The target is a DUF3577 domain-containing protein from Eikenella.

Target sequence: MSNQVQNVPAYFDLTADGVGFMNRPRVVQGKRGSEYFSCTIQALHGDADEKSRFDVRIVGGKAKELFAKLLEEFPDLLSSDYKRRPTVFVGFRVGDLRPVVFETNSKNDKNEPVKVNTPSIDARLLKFKFIKVNRQVWYTEKNDTQAPVSENAAA

Starting nanobody, numbered sequentially along the chain: QVQLQESGGGLVQPGGSLRLSCSASGSIKYILAMGWYRQALGKQRELVANIYILGIEEYIDSVKGRFTISRDNAKNMVYLQMNSLKPEDTAVYFCNAVYLPGPYSAGEIDYWGQGTQVTVSS

A model of the two together, with the target as the first chain:
């Protein structure tokens, strides 16, 4: 029988695809004992060193599995010494994008405390397309054009 | 296509300093990182230092505290300040640029300069 019958979405959907540097991986305690994974992604803008900050909850089933495995294999990602943290670069898809503004504490040029508005995009991370750790491909979807690379430092 | 041109190599005594420079030209808008690799005679090429476009720096352990990488994004230049040089730092130093051919791809393309010789001898 045909598997070409498409599921019609029951809701309007807004997604984005991008690449960026992951930091602040964390396990968050939710209500009533539930846990979820969260992180920040500094997503790159085209041909410049501009970025957009995404604060995401990891919701995709495979994405959760990968995130848990990543933290297990690279515990230094959680180190308070950020010089010890490996560099993580990801390809990703997010959904449910919500612009947000946080007040954060900063200092003016006289070293006096001030409040500043810090923008971010709250979103749900649906999938990792790839994950690189210290430039080494750690995970890629099987339909990605690059096979995983396991050992060559020159790569 | 990305073209890389190094300069600043030479002969120096142990404890001395050199500053390597590398300029990038061509299709530079998708360069994710620039860095320096070195290859000593009879050895494989190894990473020395790398700087990502957002400013994250990486160093091989043997050069931490002695070498500093920096980047001028406006001029598409990368620099390697090498202090407290030792004979084991003797190598050909290659500039590297990491090019991401699509904005959503895992694939990277490495571009290389021709290399500049650094010799540390008494």
């Amino acid at each position: 029988m045909s598997n070409q019958v498409q599921n019609v979405p029951a809701y309007f959907d807004l997604t984005a695809d991008g690449v960026g540097f992951m930091n602040r991986p964390r396990v968050v305690q939710g209500k009533r004992g539930s846990e979820y994974f969260s992180c920040t992604i500094q997503a790159l803008h085209g041909d410049a060193d501009e970025k957009s900050r995404f604060d995401v909850r990891i919701v995709g089933g495979k994405a959760k599995e990968l995130f848990a495995k990543l933290l297990e294999e690279f515990p230094d990602l959680l180190s308070s010494d950020y010089k010890r943290r490996p560099t993580v670069f990801v390809g990703f898809r997010v959904g449910d994008l919500r612009p947000v503004v946080f007040e954060t504490n900063s200092k003016n040029d006289k070293n006096e405390p001030v409040k500043v508005n810090t923008p971010s995009i709250d979103a749900r991370l649906l999938k990792f397309k790839f994950i690189k750790v210290n430039r080494q491909v750690w995970y890629t979807e099987k339909n990605d054009t690059q096979a995983p690379v396991s050992e060559n430092a020159a790569a | 296509q990305v073209q890389l041109q190094e300069s600043g190599g030479g002969l120096v005594q142990p404890g001395g300093s050199l500053r390597l420079s590398c300029s990038a030209s061509g299709s530079i808008k998708y360069i994710l990182a620039m860095g320096w690799y070195r290859q000593a005679l009879g050895k494989q090429r190894e990473l020395v230092a790398n700087i990502y476009i957002l400013g994250i720096e990486e160093y091989i352990d043997s050069v931490k505290g002695r070498f500093t990488i920096s980047r001028d994004n406006a001029k598409n230049m990368v620099y390697l300040q090498m202090n407290s040089l030792k004979p084991e730092d003797t190598a050909v130093y290659f500039c590297n640029a990491v090019y991401l051919p699509g904005p959503y791809s895992a694939g990277e393309i490495d571009y290389w300069g021709q290399g500049t010789q650094v010799t540390v001898s008494s």

All structures and binding changes here are computed predictions, not measurements.

In the nanobody's CDR3, is aspartate 110 to glutamate a good idea or a bad idea for binding?

Prediction: A bad idea; binding drops. Asp110 forms a salt bridge with the target's Arg135. Glutamate keeps the charge but reaches farther, and the variant cannot be placed reliably, so the bridge may depend on the shorter side chain. The starting design remains the current lead.

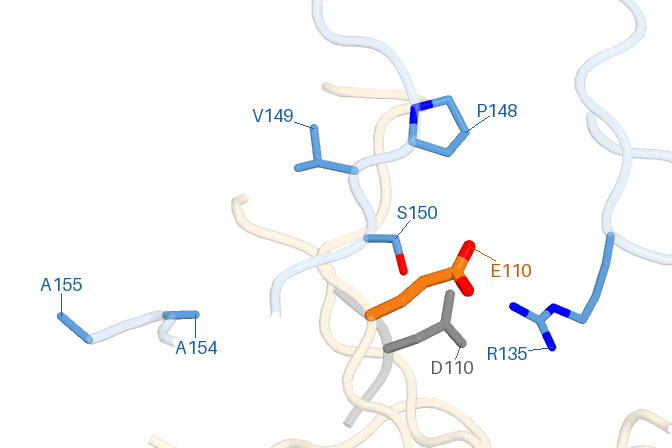
Aspartate 110 to glutamate near the target's Arg135, with the old side chain gray, the new one orange and target residues blue. Only one of the repeated predictions is pictured each time, with dashes for its possible hydrogen bonds; the description keeps to bonds found in a majority of the models.

Consider tyrosine 104 to isoleucine, also in CDR3. Does it raise, lower or preserve binding?

Prediction: Lowers it. Tyr104 lies against the target's Asp17 and Gly18. Glycine leaves strand backbone exposed, which a flat ring plausibly covers better than a branched side chain, though the variant's position is uncertain. Tyrosine stays.

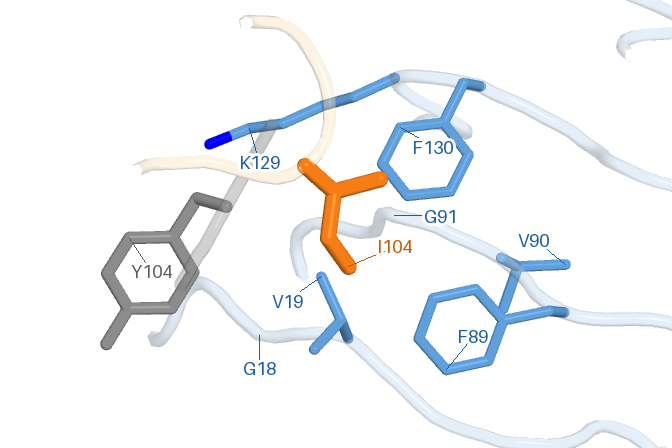
Tyrosine 104 to isoleucine, overlaid on the earlier pose, near the target's Gly18, Val19 and Phe130.

What would you expect glutamate 58 to serine, in CDR2, to do to binding strength?

Prediction: Probably weaken it. Glu58 hydrogen-bonds to the target's Thr87. Serine can also hydrogen-bond but may be too short to span the gap; no dependable structure emerges to confirm that. Glutamate stays.

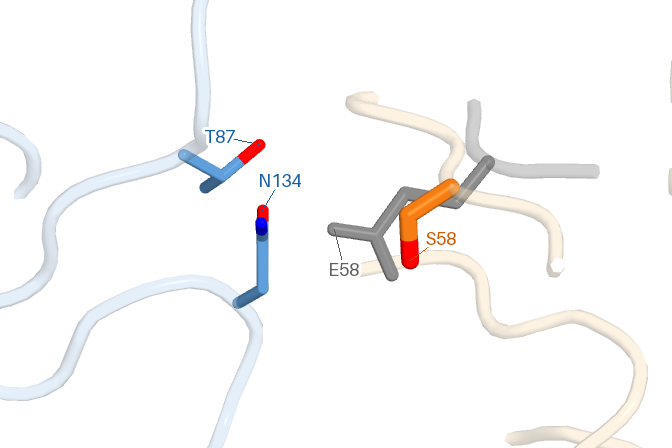
Glutamate 58 to serine, with the target's Thr87 and Asn134.

How about leucine 32 to proline in CDR1: good or bad for binding?

Prediction: Bad; affinity falls. Leu32 rests against the target's Phe21 and Phe89, a natural hydrophobic match. Proline has less reach and restricts the backbone, and either could explain why the variant has no clear placement. Leucine stays.

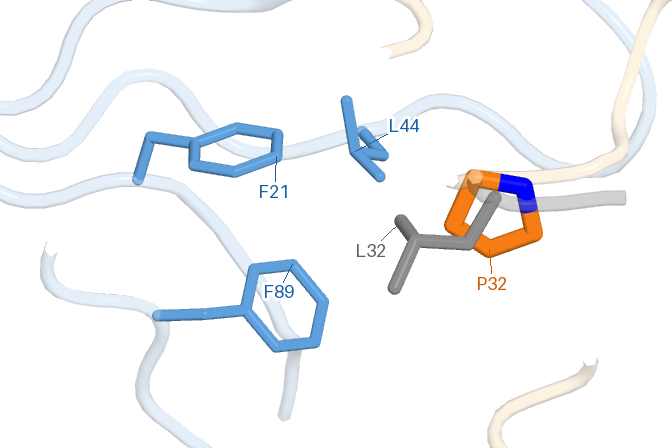
Leucine 32 to proline, overlaid on the earlier pose, with the target's Phe21, Leu44 and Phe89.

Take asparagine 96 to tryptophan, serine 105 to threonine and glycine 107 to alanine together. Do these CDR3 substitutions raise, lower or preserve binding?

Prediction: They lower it. The original residues only graze the target, at Arg135, Phe130 and Gln146 respectively. Each replacement adds bulk, so crowding is possible, but the modelled complex is unreliable and no single substitution can be blamed. None is kept.

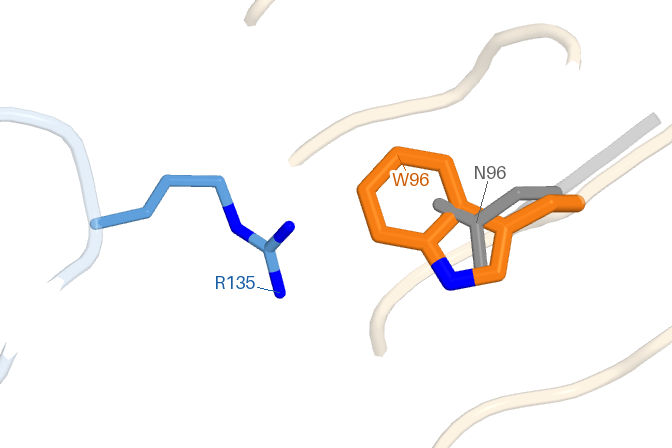
Asparagine 96 to tryptophan, with the target's Arg135.

What, if anything, should leucine 54 to phenylalanine, valine 98 to proline and tyrosine 104 to leucine do to binding when combined?

Prediction: Probably weaken it. In CDR2, Leu54 meets the target's Phe21, Leu44, Asp49 and Lys51; in CDR3, Val98 meets the target's Arg135, and Tyr104 its Asp17 and Gly18. The variant adds bulk, constrains the backbone and removes a ring all at once. Its placement is doubtful, the effects cannot be separated, and the lead is unchanged.

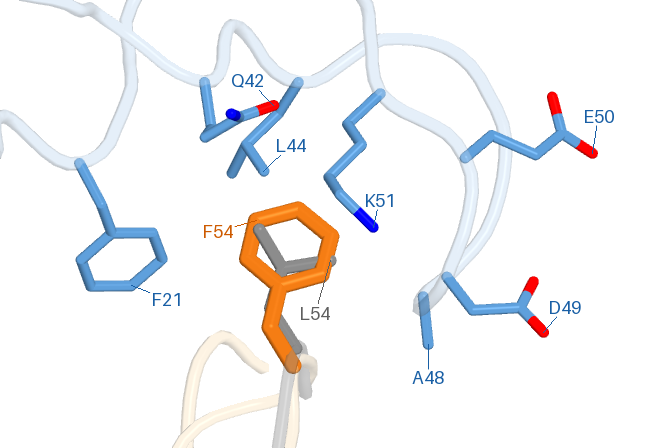
Leucine 54 to phenylalanine near the target's Phe21, Leu44, Asp49 and Lys51.

Is isoleucine 53 to glutamate, in CDR2, a good move or a bad one for binding?

Prediction: A bad one; binding drops. Ile53 sits against the target's Leu44, Ala48 and Asp49. A carboxylate would be a poor partner for two nonpolar side chains and another acid, although the variant's own contacts are unresolved. Isoleucine stays.

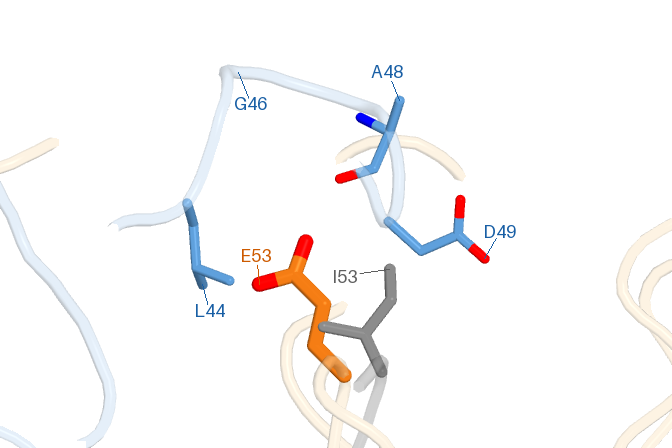
Isoleucine 53 to glutamate, overlaid on the earlier pose, with the target's Leu44, Ala48 and Asp49.

Consider its neighbour, tyrosine 52 to aspartate. Does binding rise, fall or hold?

Prediction: It falls. Tyr52 spans the target's Phe21, Thr87 and Arg135. Aspartate might attract the arginine, but it probably lacks the reach and surface to replace tyrosine, and no trustworthy arrangement is found. Tyrosine stays.

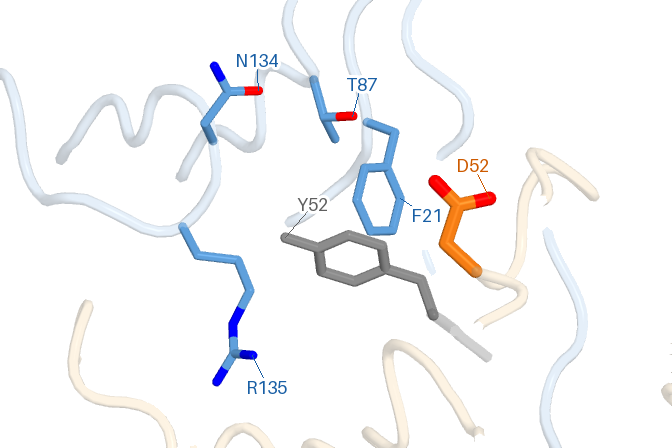
Tyrosine 52 to aspartate, with the target's Phe21, Thr87 and Arg135.

What would you expect from tyrosine 52 to histidine, tyrosine 104 to alanine and glutamate 108 to leucine in one variant?

Prediction: Probably weaker binding. Both tyrosines shrink, and CDR3 loses Glu108, which forms salt bridges with the target's Lys132 and Arg135. Leucine cannot pair with those charges. Any of the three could be responsible, and the pose is too uncertain to interpret. None is kept.

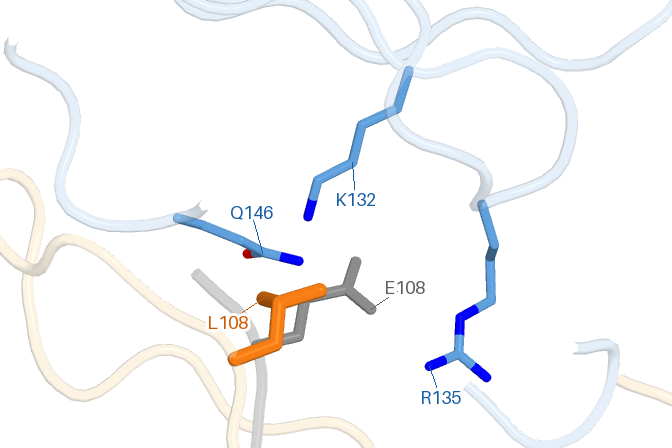
Glutamate 108 to leucine, overlaid on the earlier pose, with the target's Lys132 and Arg135.

In CDR2, is isoleucine 56 to lysine a good idea or a bad idea for binding?

Prediction: A very good idea; affinity rises sharply. Ile56 makes nonpolar contact with the target's Phe21 and Thr87. Lysine instead hydrogen-bonds to the target's Thr87 and the backbone of its Arg85, while the nanobody's Leu100 gains contact with the target's Val19. A long side chain ending in a hydrogen-bond donor seems to reach oxygens that isoleucine cannot use. This variant becomes the current lead.

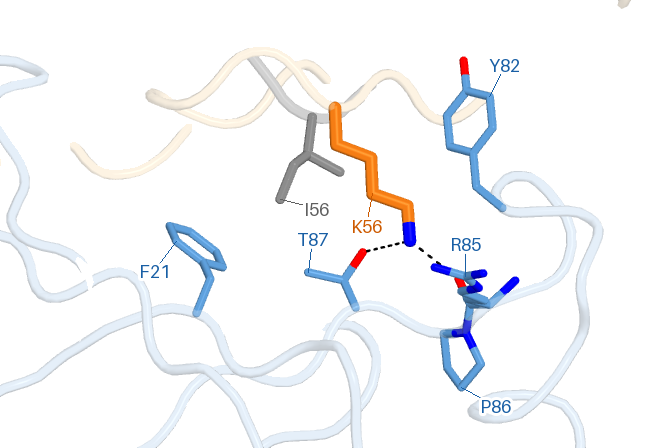
Isoleucine 56 to lysine, with the target's Phe21, Tyr82, Arg85 and Thr87.

Consider glycine 107 to serine in the current lead's CDR3. Does it raise, lower or preserve binding?

Prediction: Roughly preserves it. Gly107 brushes the target's Lys132 and Pro148, and serine just as lightly brushes Lys132, Gln146 and Ala147. The position appears peripheral, with room for a small side chain but little to gain. Glycine stays.

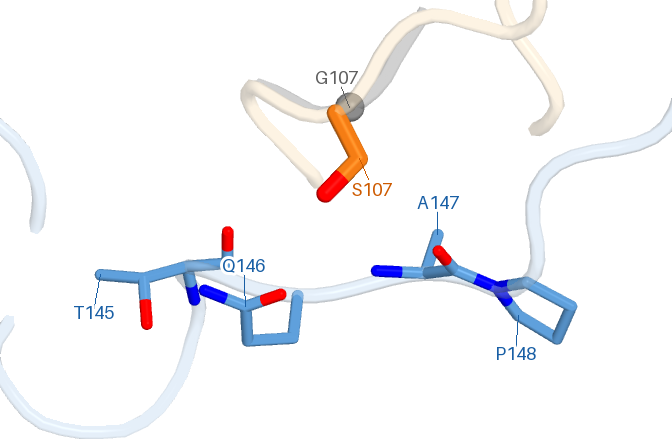
Glycine 107 to serine, with the target's Gln146, Ala147 and Pro148.

What should isoleucine 53 to tryptophan do to the strength of binding?

Prediction: Probably weaken it greatly. In the current lead, Ile53 nestles among the target's Phe21, Leu44, Ala48 and Asp49. Tryptophan is hydrophobic but much larger, and the variant has no convincing fit. Taken with the glutamate result, this suggests a site selective for both size and nonpolar character. Isoleucine stays.

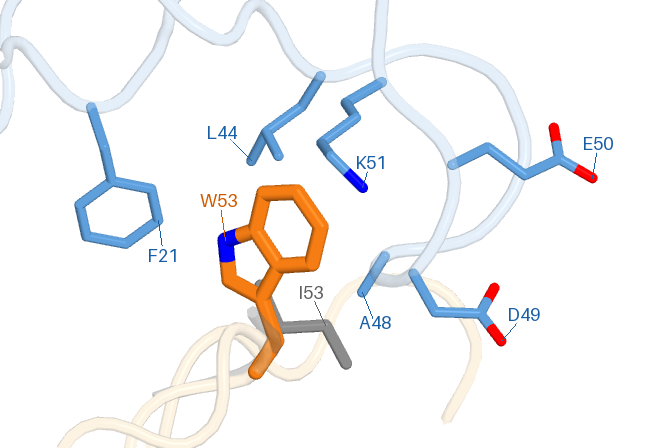
Isoleucine 53 to tryptophan, with the target's Phe21, Leu44, Ala48 and Asp49.

Asparagine 96 to aspartate, in CDR3: good or bad for binding?

Prediction: Very bad; binding drops steeply. Asn96 has only glancing contact with the target's Arg135, whereas aspartate forms a salt bridge with it. However, the nanobody's Glu108 loses its own bridge to that arginine, and Asn50 replaces framework Tyr37 as its hydrogen-bond partner. The added acid may compete with those already there, though a swap of partners does not fully explain so large a loss. Asparagine stays.

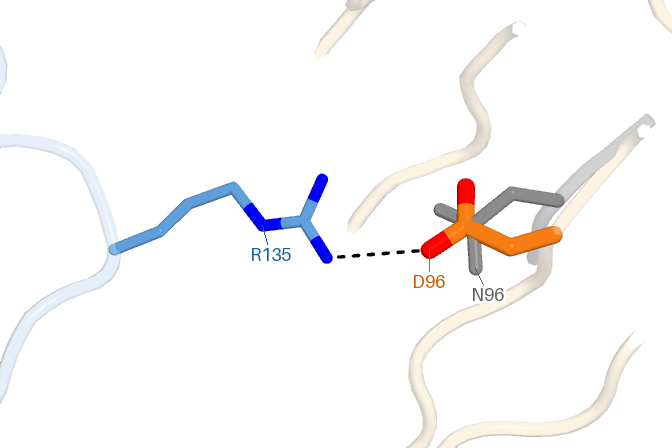
Asparagine 96 to aspartate, with the target's Arg135.

Consider tyrosine 52 to phenylalanine. Does affinity rise, fall or hold?

Prediction: It falls sharply. The ring that meets the target's Phe21, Thr87 and Arg135 remains, and only the hydroxyl goes, yet the variant cannot be positioned with confidence. The hydroxyl evidently matters, but the lead's contacts do not show why. Tyrosine stays.

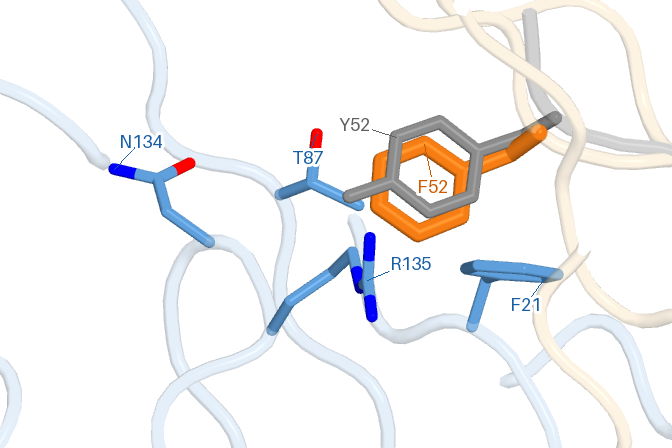
Tyrosine 52 to phenylalanine, with the target's Phe21, Thr87, Asn134 and Arg135.

What would you expect valine 98 to alanine, in CDR3, to do to binding?

Prediction: Probably strengthen it. Val98 presses against the target's Arg135, which alanine scarcely reaches. The nanobody's Glu108 now lies against that arginine, and Asn50 takes over the hydrogen bond to it from Tyr37. The nanobody's Tyr104 gains contact with the target's Gly18, while Leu100 loses contact with the target's Val19. A smaller side chain may let the arginine settle better among its polar partners. This variant becomes the current lead.

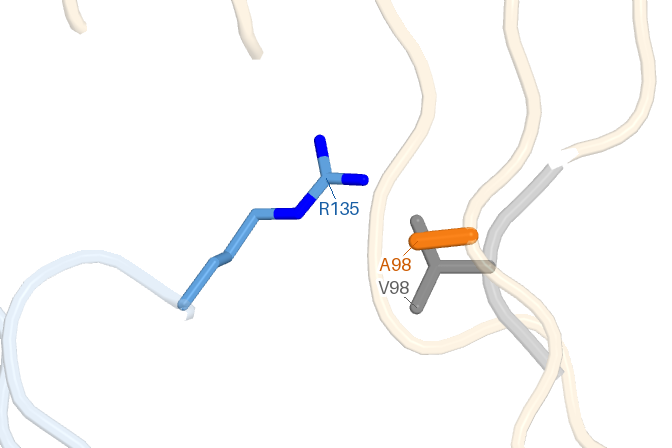
Valine 98 to alanine, with the target's Arg135.

Are leucine 54 to asparagine, proline 101 to alanine and tyrosine 104 to phenylalanine, taken together, a good idea or a bad idea?

Prediction: A good idea; affinity rises. Asn54 keeps leucine's contact with the target's Phe21 but gives up Leu44, Asp49 and Lys51. Position 101 has no lasting target contact before or after. Phe104 still covers the target's Asp17 and Gly18, suggesting the ring can do so without a hydroxyl.

Elsewhere in the nanobody, Tyr52 gains a hydrogen bond to the backbone of the target's Arg135, Glu58 comes against the target's Asn134, and Glu108 no longer lies so closely along Arg135. No one substitution can be credited, and all three enter the current lead.

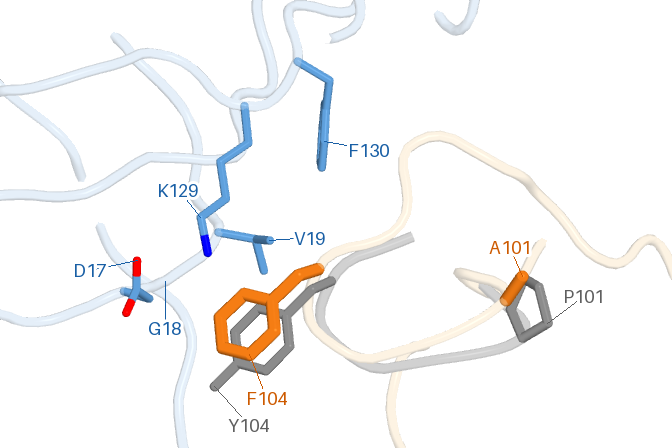
Tyrosine 104 to phenylalanine and proline 101 to alanine, with the target's Asp17, Gly18, Val19 and Phe130.

Consider leucine 32 to glutamine, in CDR1. Does it raise, lower or preserve binding?

Prediction: Lowers it greatly. Leu32 rests on the target's Phe89, whereas glutamine hydrogen-bonds to the target's Lys132, and the nanobody shifts position. Its Glu58 and Glu108 lose packing against the target's Asn134 and Lys132, respectively. As the proline variant also suggests, leucine's hydrophobic fit seems hard to replace. Leucine stays.

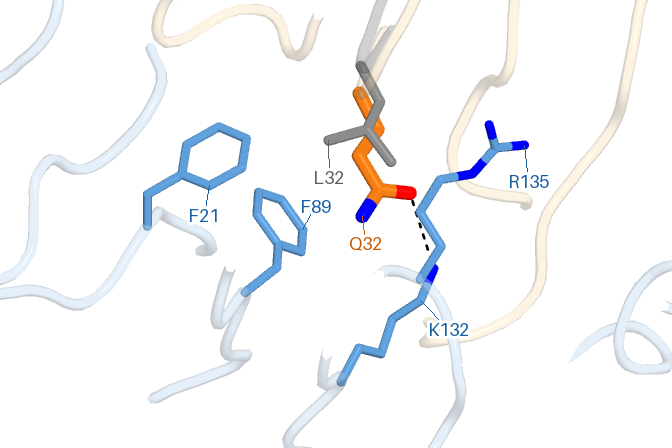
Leucine 32 to glutamine, with the target's Phe21, Phe89, Lys132 and Arg135.

Which design comes out best overall?

Prediction: The one carrying leucine 54 to asparagine, isoleucine 56 to lysine, valine 98 to alanine, proline 101 to alanine and tyrosine 104 to phenylalanine. It is expected to bind far better than the starting nanobody, with moderate confidence in the modelled interface.

Its sequence: QVQLQESGGGLVQPGGSLRLSCSASGSIKYILAMGWYRQALGKQRELVANIYINGKEEYIDSVKGRFTISRDNAKNMVYLQMNSLKPEDTAVYFCNAAYLAGPFSAGEIDYWGQGTQVTVSS

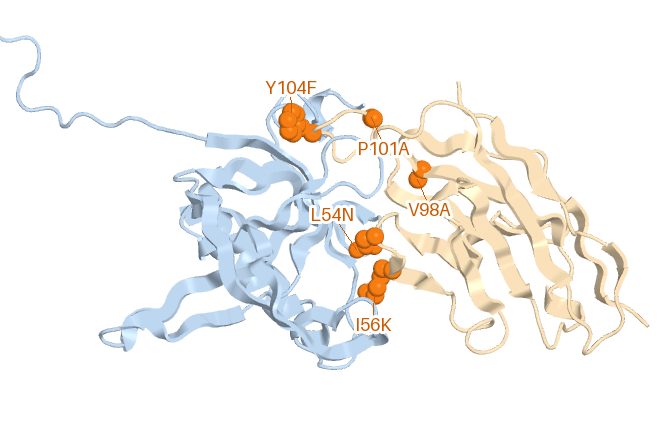
The final complex, with the target pale blue, the nanobody pale orange and side chains that differ from the start as orange spheres.

What does this target want from a binder?

Prediction: The models favor nonpolar cover for the target's Phe21 and Phe89, supplied by the nanobody's Leu32, Ile53 and Leu100. They also favor tyrosine at nanobody position 52, hydroxyl included, and an aromatic ring at 104 over the target's Asp17 and Gly18.

Among polar contacts, the clearest predicted gain comes from lysine at 56, reaching the target's Thr87 and Arg85 backbone, with the long glutamate kept at 58. The target's Arg135 is a hub, held by salt bridges from the nanobody's Glu108 and Asp110 and hydrogen bonds from Asn50, Tyr52 and Asn96, with a small residue preferred beside it at 98. The target's Lys132 pairs with the nanobody's Glu108 and the backbone of Ala106.

In the nanobody, the predictions argue against proline or a polar residue at 32, an acid or a bulky ring at 53, an extra acid at 96 and a longer one at 110. A new hydrogen bond or salt bridge is not expected to help when it displaces contacts already in place.